The target was a ricin B lectin domain-containing protein from the fungus Sistotremastrum.

Target sequence: MPLEEGVYDIKNIVKQKPLLVFSNSDEGTPVAAIDSKGSWQTKFVVKWIAGSRYTITSQALTWNVGANNEKNYPFATRHYFEWAIEEAGNGTYRIHEPYDNSYLYLPEGEGTVRVLKRGATGGDDEKWNFVKEK

Its binding site was built almost entirely from loops. Target residues Leu20, Phe22, Pro30, Ala32, Ile34 and Val113 supplied a nonpolar surface, accompanied by the polar or charged side chains of Asn24, Asp26, Ser36, Gln41, Lys71, Tyr73 and Arg114.

The starting design, a 66-residue minibinder, had this sequence: MRKTLEERKEQLKRFREEFGDEIAIEILILIGEDKGMTLEELKEIVKDEDEEFKKKAVKQLEAFFN

Modelled complex:
Amino acid sequence: MPLEEGVYDIKNIVKQKPLLVFSNSDEGTPVAAIDSKGSWQTKFVVKWIAGSRYTITSQALTWNVGANNEKNYPFATRHYFEWAIEEAGNGTYRIHEPYDNSYLYLPEGEGTVRVLKRGATGGDDEKWNFVKEK
Amino acid sequence: MRKTLEERKEQLKRFREEFGDEIAIEILILIGEDKGMTLEELKEIVKDEDEEFKKKAVKQLEAFFN
């Protein structure tokens, strides 16, 4: 089922950690994955643009989630950026750059807060639950 | 926006309060790497914290940045 627009926590299915934009981000500050109880920093407006293309924007902080070819991680930015968000089975989705095969994933390592991107592996670490706020 | 040393110290205190010490150190490493901070700059950020935290943080910073 195509992803509906809405406000979501975007949680990795392996580690159950939601994406988070830091409240004091600057341009280029990495987006992290941190389980933060009751945190408004994990709420993202996911807006449908066309096809499988969406924008992802922090609801409270208004930072866009973006990427480029120089960094292997997503970051907070004021620049416009569209992600491809596509079904990955069992109500999960994968998130990738539309012109590159770079998929968001959580690297291995207990305690890590990093979100990285790489070529698709098909693994569960690339799969996300979009947990709708309302 | 650019942050001063004092702003980064305050930011660290907020990370410790919100996420706990282990996660706060991981965030410091993440941001330090992104901003190209030196080990010495990162040590200054933790300097005003309690001794137990400083020991743990410096150990992890040295392991990552050395």

It met the target through its first two helices and its N-terminal loop. Each new design was made from, and compared with, the best one so far, called the reference. All structures and effects on binding described here came from computational prediction, not from experiments at the bench.

## Design 1: Leu30 to Ala

Mutating Leu30 to Ala, in the binder's second helix, made predicted binding much weaker. The leucine had rested against target Pro30, Val113 and Arg114, whereas the alanine variant could not be placed reliably on the target. A methyl group was probably too small to cover that largely nonpolar patch.

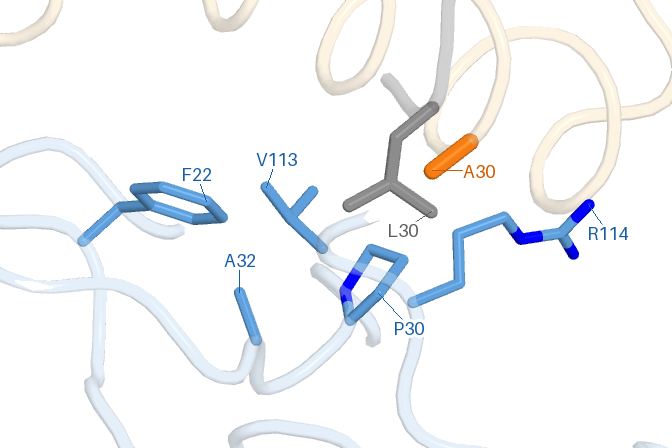
Binder Leu30 to Ala, with the old side chain in gray, the new one in orange, and target residues including Pro30, Val113 and Arg114 in blue. Here and below, any dashes link polar atoms that lie close in one sampled model; the text goes by what most predictions agree on, which may be fewer bonds.

## Design 2: Phe19 to Gln

Predicted binding was also far weaker after Phe19 to Gln, in the binder's first helix. The ring had lain against target Leu20, Ile34 and Ser36, and without it no dependable complex emerged. An amide needs hydrogen-bond partners, so it was presumably a poor match for the aliphatic side chains there.

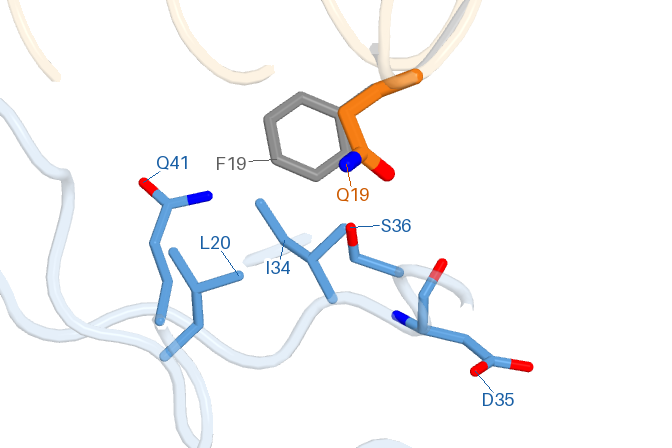
Binder Phe19 to Gln, overlaid on the reference pose, with target Leu20, Ile34 and Ser36.

## Design 3: Met1 to His

At the binder's N-terminus, Met1 to His weakened predicted binding sharply. The methionine had only grazed target Asp26, yet the variant had no well-defined position on the target. So marginal a contact did not explain so large a loss.

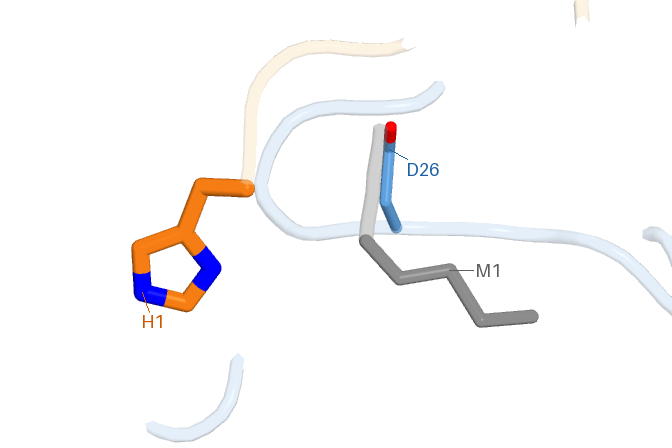
Binder Met1 to His, shown with target Asp26.

## Design 4: Glu18 to Asp

Shortening Glu18 to Asp in the binder's first helix gave much weaker predicted binding. The glutamate had hydrogen-bonded to target Ser36 and Gln41, while the variant's binding mode was uncertain. Aspartate keeps the charge with less reach, but without a trustworthy structure the loss could not be pinned on those bonds.

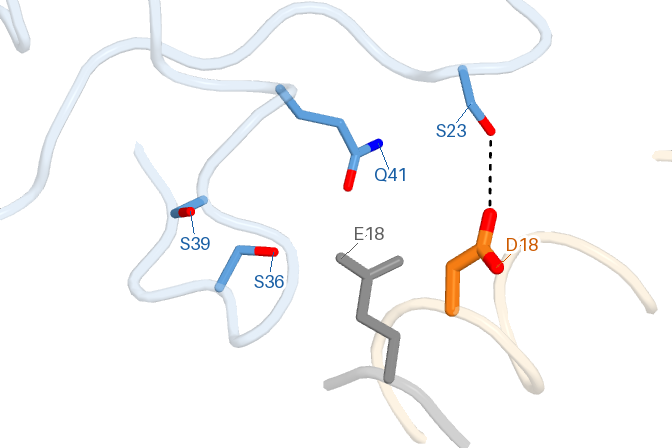
Binder Glu18 to Asp, with target Ser23, Ser36, Ser39 and Gln41.

## Design 5: Glu18 to Leu

Glu18 to Leu, at the same binder position, likewise left predicted binding far weaker. A leucine side chain cannot hydrogen-bond to target Ser36 or Gln41, and no convincing arrangement of the two proteins was found. One tentative reading was that the starting interface was easily unsettled by changes here.

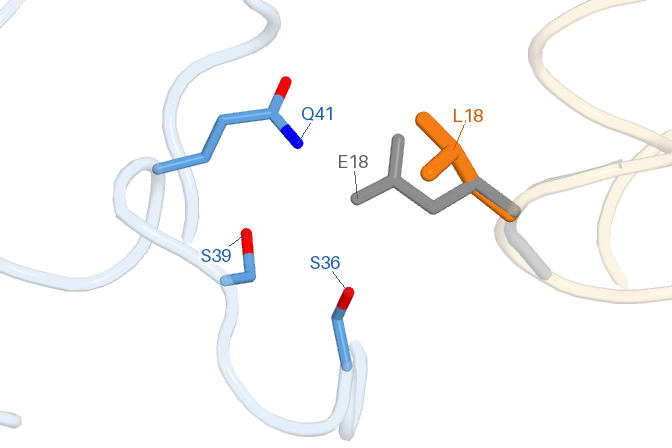
Binder Leu18 in place of Glu, overlaid on the reference pose, with target Ser36, Ser39 and Gln41.

## Design 6: Phe19 to Asn

With Phe19 to Asn in its first helix, the binder was predicted to bind much more weakly. The ring that had covered target Leu20 and Ile34 was gone, and the docking again became unreliable. Asparagine and glutamine had fared alike, suggesting that this position needed nonpolar bulk.

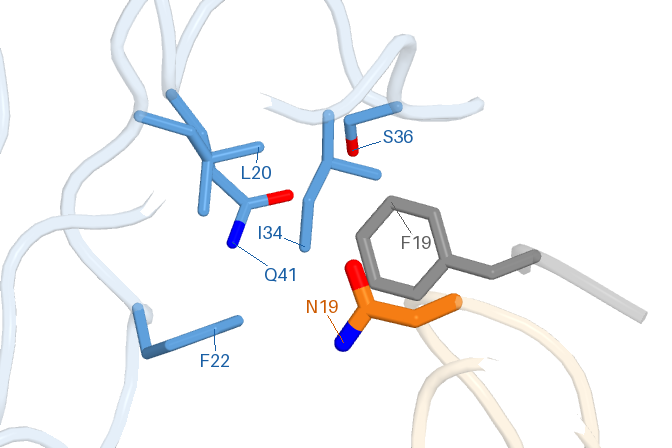
Binder Phe19 to Asn, with target Leu20, Phe22, Ile34 and Ser36.

## Design 7: Met1 to Tyr

Changing Met1 to Tyr in the binder's N-terminal loop greatly weakened predicted binding. Methionine's glancing contact with target Asp26 gave way to a complex too uncertain to interpret. As with histidine, the contacts offered no explanation, and the starting design remained the reference.

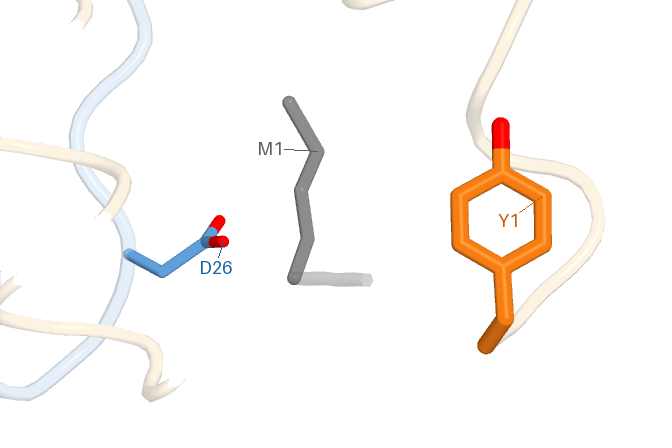
Binder Met1 to Tyr, superimposed on the reference pose, with target Asp26.

## Design 8: Arg14 to Glu

A charge reversal in the binder's first helix, Arg14 to Glu, made predicted binding stronger. The arginine had found no lasting partner on the target, whereas the glutamate hydrogen-bonded to target Asn24. A carboxylate is a good acceptor for an asparagine amide, and this added anchor plausibly steadied the helix. The design became the reference, carrying Glu14 forward.

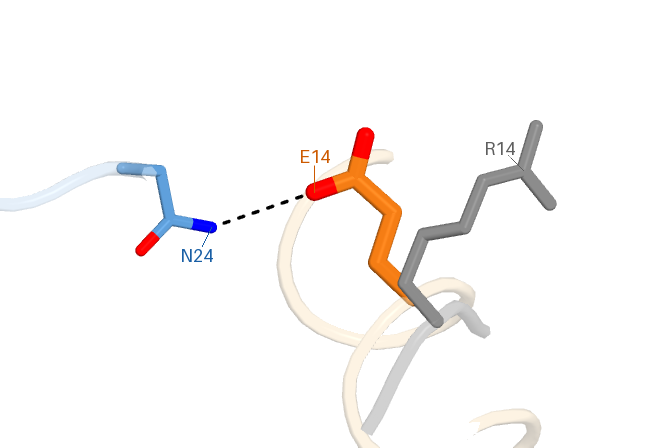
Binder Arg14 to Glu, shown with target Asn24.

## Design 9: Leu30 to Ile

Predicted binding became far weaker with Leu30 to Ile in the binder's second helix. Leucine had fitted against target Pro30, Val113 and Arg114, but its isomer yielded no credible placement. Since both are hydrophobic, shape was the likely issue: isoleucine branches next to the backbone and carries less of its bulk outward.

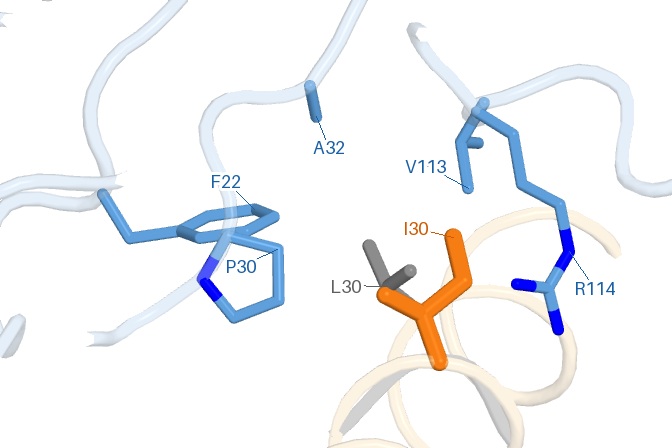
Binder Leu30 to Ile, overlaid on the reference pose, with target Pro30, Val113 and Arg114.

## Design 10: Glu26 to Ala

Trimming Glu26 to Ala in the binder's second helix left predicted binding essentially unchanged. Alanine touched target Val113 as glutamate had, which suggested that the carboxylate was dispensable. Elsewhere, binder Leu30 gained contact with target Phe22, while binder Gln11 lost its hydrogen bond to target Asn24 and binder Lys35 its salt bridge to target Asp26. The mutation was not kept.

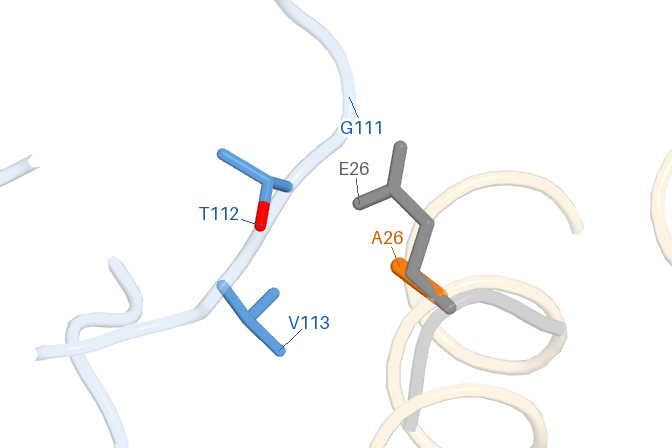
Binder Glu26 to Ala, with target Gly111, Thr112 and Val113.

## Design 11: Asp34 to Ala

Asp34 to Ala, further along the binder's second helix, strengthened predicted binding. The aspartate had formed a salt bridge with target Lys71 and a hydrogen bond with target Tyr73. Alanine gave these up but stayed in contact with the target's Pro30 and Tyr73. New contacts also appeared: binder Lys3 lay against target Asp26, binder Ile31 met target Thr29, and binder Glu18 hydrogen-bonded to target Ser36.

Stripping water from a carboxylate is costly, and the aspartate's polar bonds may not have repaid that cost. A small nonpolar group may also have let the helix settle better. This design, with Glu14 and Ala34, became the reference.

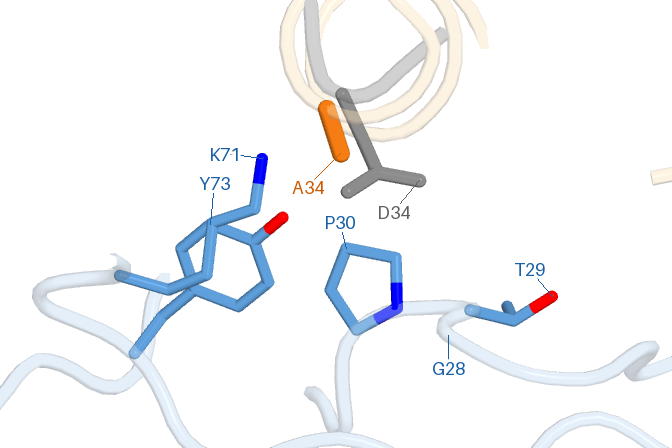
Binder Asp34 to Ala, with target Pro30, Lys71 and Tyr73.

## Design 12: Glu33 to Asp

Predicted binding held steady when the binder's second helix received Glu33 to Asp. Either acid formed a salt bridge with target Arg114, whose long, flexible side chain could presumably accommodate the difference in reach. The reference retained Glu33.

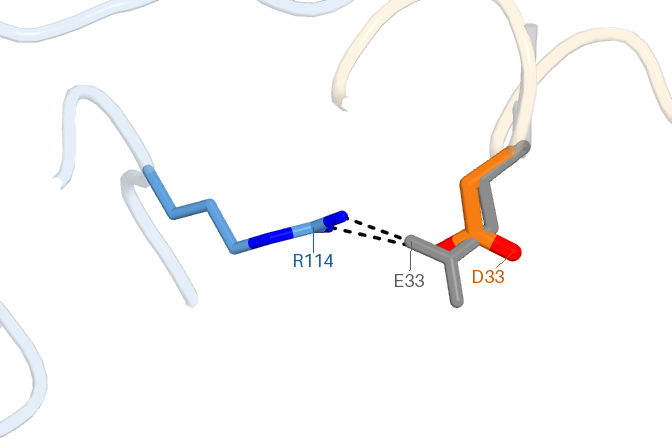
Binder Glu33 to Asp, shown with target Arg114.

## Design 13: Ala34 to Tyr

Enlarging Ala34 to Tyr in the binder's second helix resulted in much weaker predicted binding. The tyrosine still touched target Pro30 and Tyr73 and even added a hydrogen bond to target Arg114, but binder Ile31 lost contact with target Thr29. The ring may have kept this part of the helix from seating closely, consistent with a preference for a small residue. Ala34 stayed.

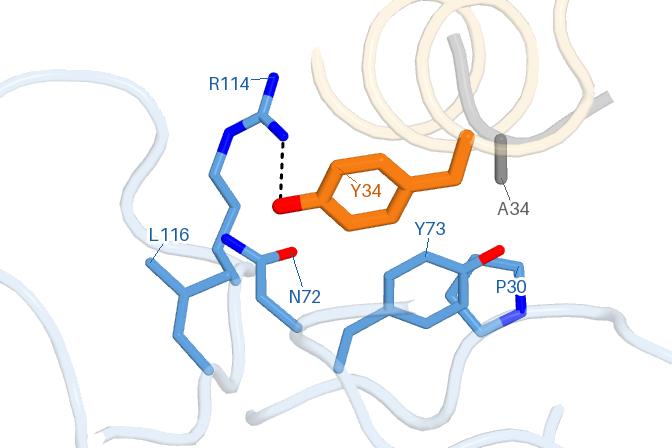
Binder Ala34 to Tyr, with target Pro30, Tyr73 and Arg114.

## Design 14: Gln11 to Asp

Stronger predicted binding followed from Gln11 to Asp in the binder's first helix. The glutamine had leaned on target Asn24 and hydrogen-bonded to its backbone. Aspartate preserved the packing but bonded to the side chain instead. A shorter, charged acceptor may have suited that amide while losing less freedom on binding. Asp11 joined Glu14 and Ala34 in the new reference.

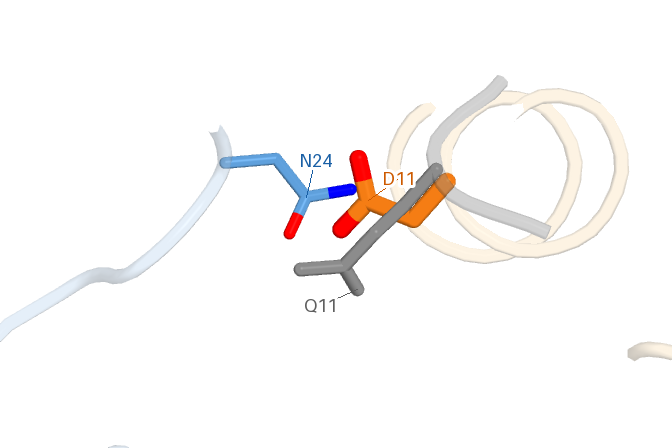
Binder Gln11 to Asp, shown with target Asn24.

## Design 15: Glu18 to Thr

Glu18 to Thr, in the binder's first helix, made little difference to predicted binding and was not adopted. Glutamate had hydrogen-bonded to target Gln41, while threonine only brushed target Ser36 and Gln41. Binder Glu14 picked up a hydrogen bond to target Ser23. The contrast with the aspartate and leucine variants might have reflected a sturdier reference, although side chain and background both differed.

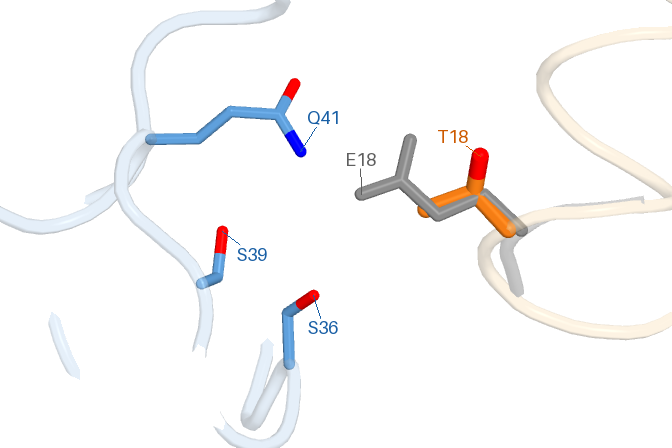
Binder Glu18 to Thr, with target Ser36, Ser39 and Gln41.

## Design 16: Glu18 to Lys

Reversing the charge at the same binder position, Glu18 to Lys, left predicted binding about level. The hydrogen bond to target Gln41 was exchanged for one to target Ser23, and binder Glu14 also switched to that serine from target Asn24. This polar region seemed to offer alternative partners of similar value. The reference did not change.

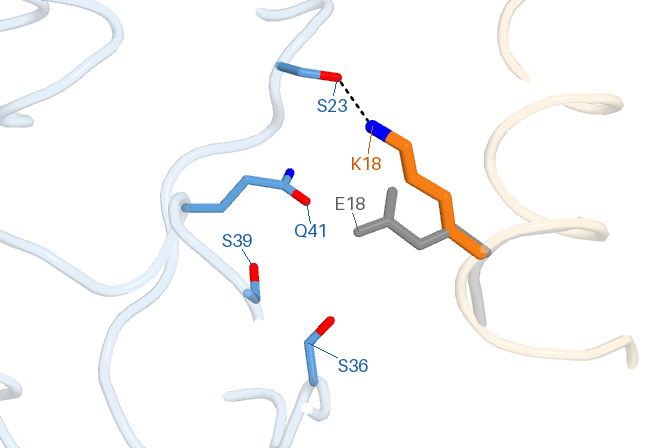
Binder Glu18 to Lys, with target Ser23, Ser36, Ser39 and Gln41.

## Design 17: Leu30 to Tyr

After Leu30 to Tyr in the binder's second helix, predicted binding was neither clearly stronger nor weaker. Tyrosine kept leucine's contacts with target Pro30, Val113 and Arg114, extended to target Val31 and Ala32, and hydrogen-bonded to the target backbone at Val31 and Val115. Binder Ile31 gained contact with target Phe22 and Pro30, and the backbone of binder Ala34 bonded to target Tyr73.

Like leucine, tyrosine projects its bulk away from the helix, which may be why it was tolerated where alanine and isoleucine were not. Its extra contacts brought no evident gain, however, and Leu30 was retained.

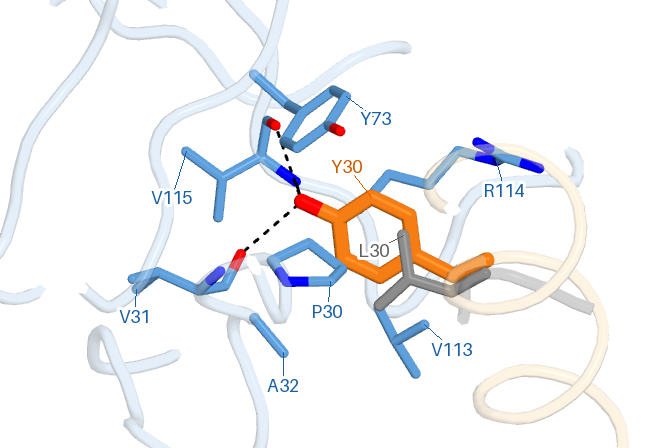
Binder Leu30 to Tyr, with target Pro30, Val31, Ala32, Val113, Arg114 and Val115.

## Design 18: Glu18 to Tyr

Mutating Glu18 to Tyr in the binder's first helix had no appreciable effect on predicted binding. The hydrogen bond to target Gln41 disappeared, and the ring made no persistent target contact in its place. That bond apparently contributed little in this background. The mutation was not carried forward.

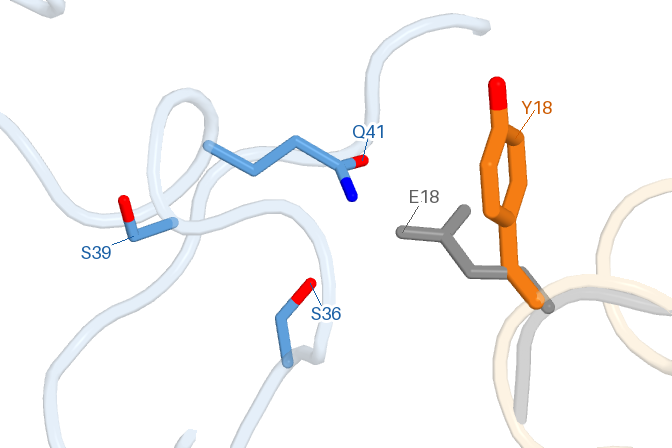
Binder Glu18 to Tyr, with target Ser36, Ser39 and Gln41.

## The final design and the target's preferences

The best design overall was design 14, which combined Gln11 to Asp, Arg14 to Glu and Asp34 to Ala. Its predicted binding was far stronger than that of the starting design, and its interface was modelled with confidence.

Final sequence: MRKTLEERKEDLKEFREEFGDEIAIEILILIGEAKGMTLEELKEIVKDEDEEFKKKAVKQLEAFFN

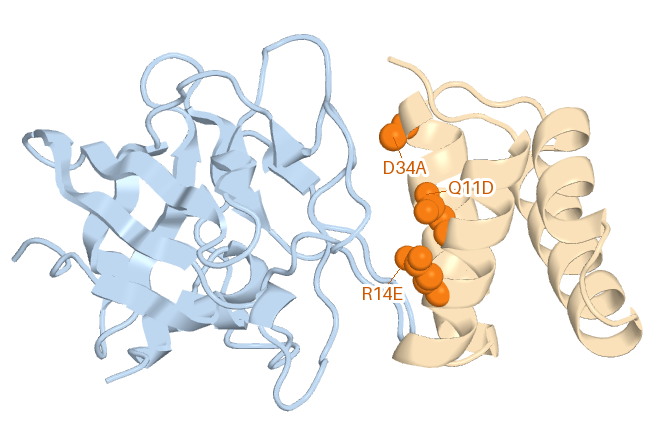
The whole final complex, with the target in pale blue, the binder in pale orange, and the mutated binder side chains Asp11, Glu14 and Ala34 as orange spheres.

The predictions favored a hydrophobic core of the appropriate shape. Binder Phe19 covered target Leu20, Phe22 and Ile34, and neither polar amide could replace it. Binder position 30, against target Pro30, Val113 and Arg114, called for outward-reaching bulk such as leucine or tyrosine. The binder's Phe15, Ile23, Ile27 and Ile31 completed the packing but were never varied.

Around that core, the predictions favored acidic hydrogen-bond acceptors at binder positions 11 and 14, facing target Asn24, and a small nonpolar residue at binder position 34, beside target Pro30 and Tyr73. Either acid served at binder position 33, opposite target Arg114, and alanine sufficed at position 26. Binder position 18 accepted threonine, lysine and tyrosine in the improved background, although aspartate and leucine had fared badly in the starting one.

The binder changes to avoid, by these predictions, were a polar amide at 19, a tiny or beta-branched residue at 30, a bulky ring at 34 and, for reasons unexplained, histidine or tyrosine at 1. Fit appeared to matter more than adding polar bonds: at position 34, predicted binding grew stronger despite a lost salt bridge and much weaker despite a new hydrogen bond.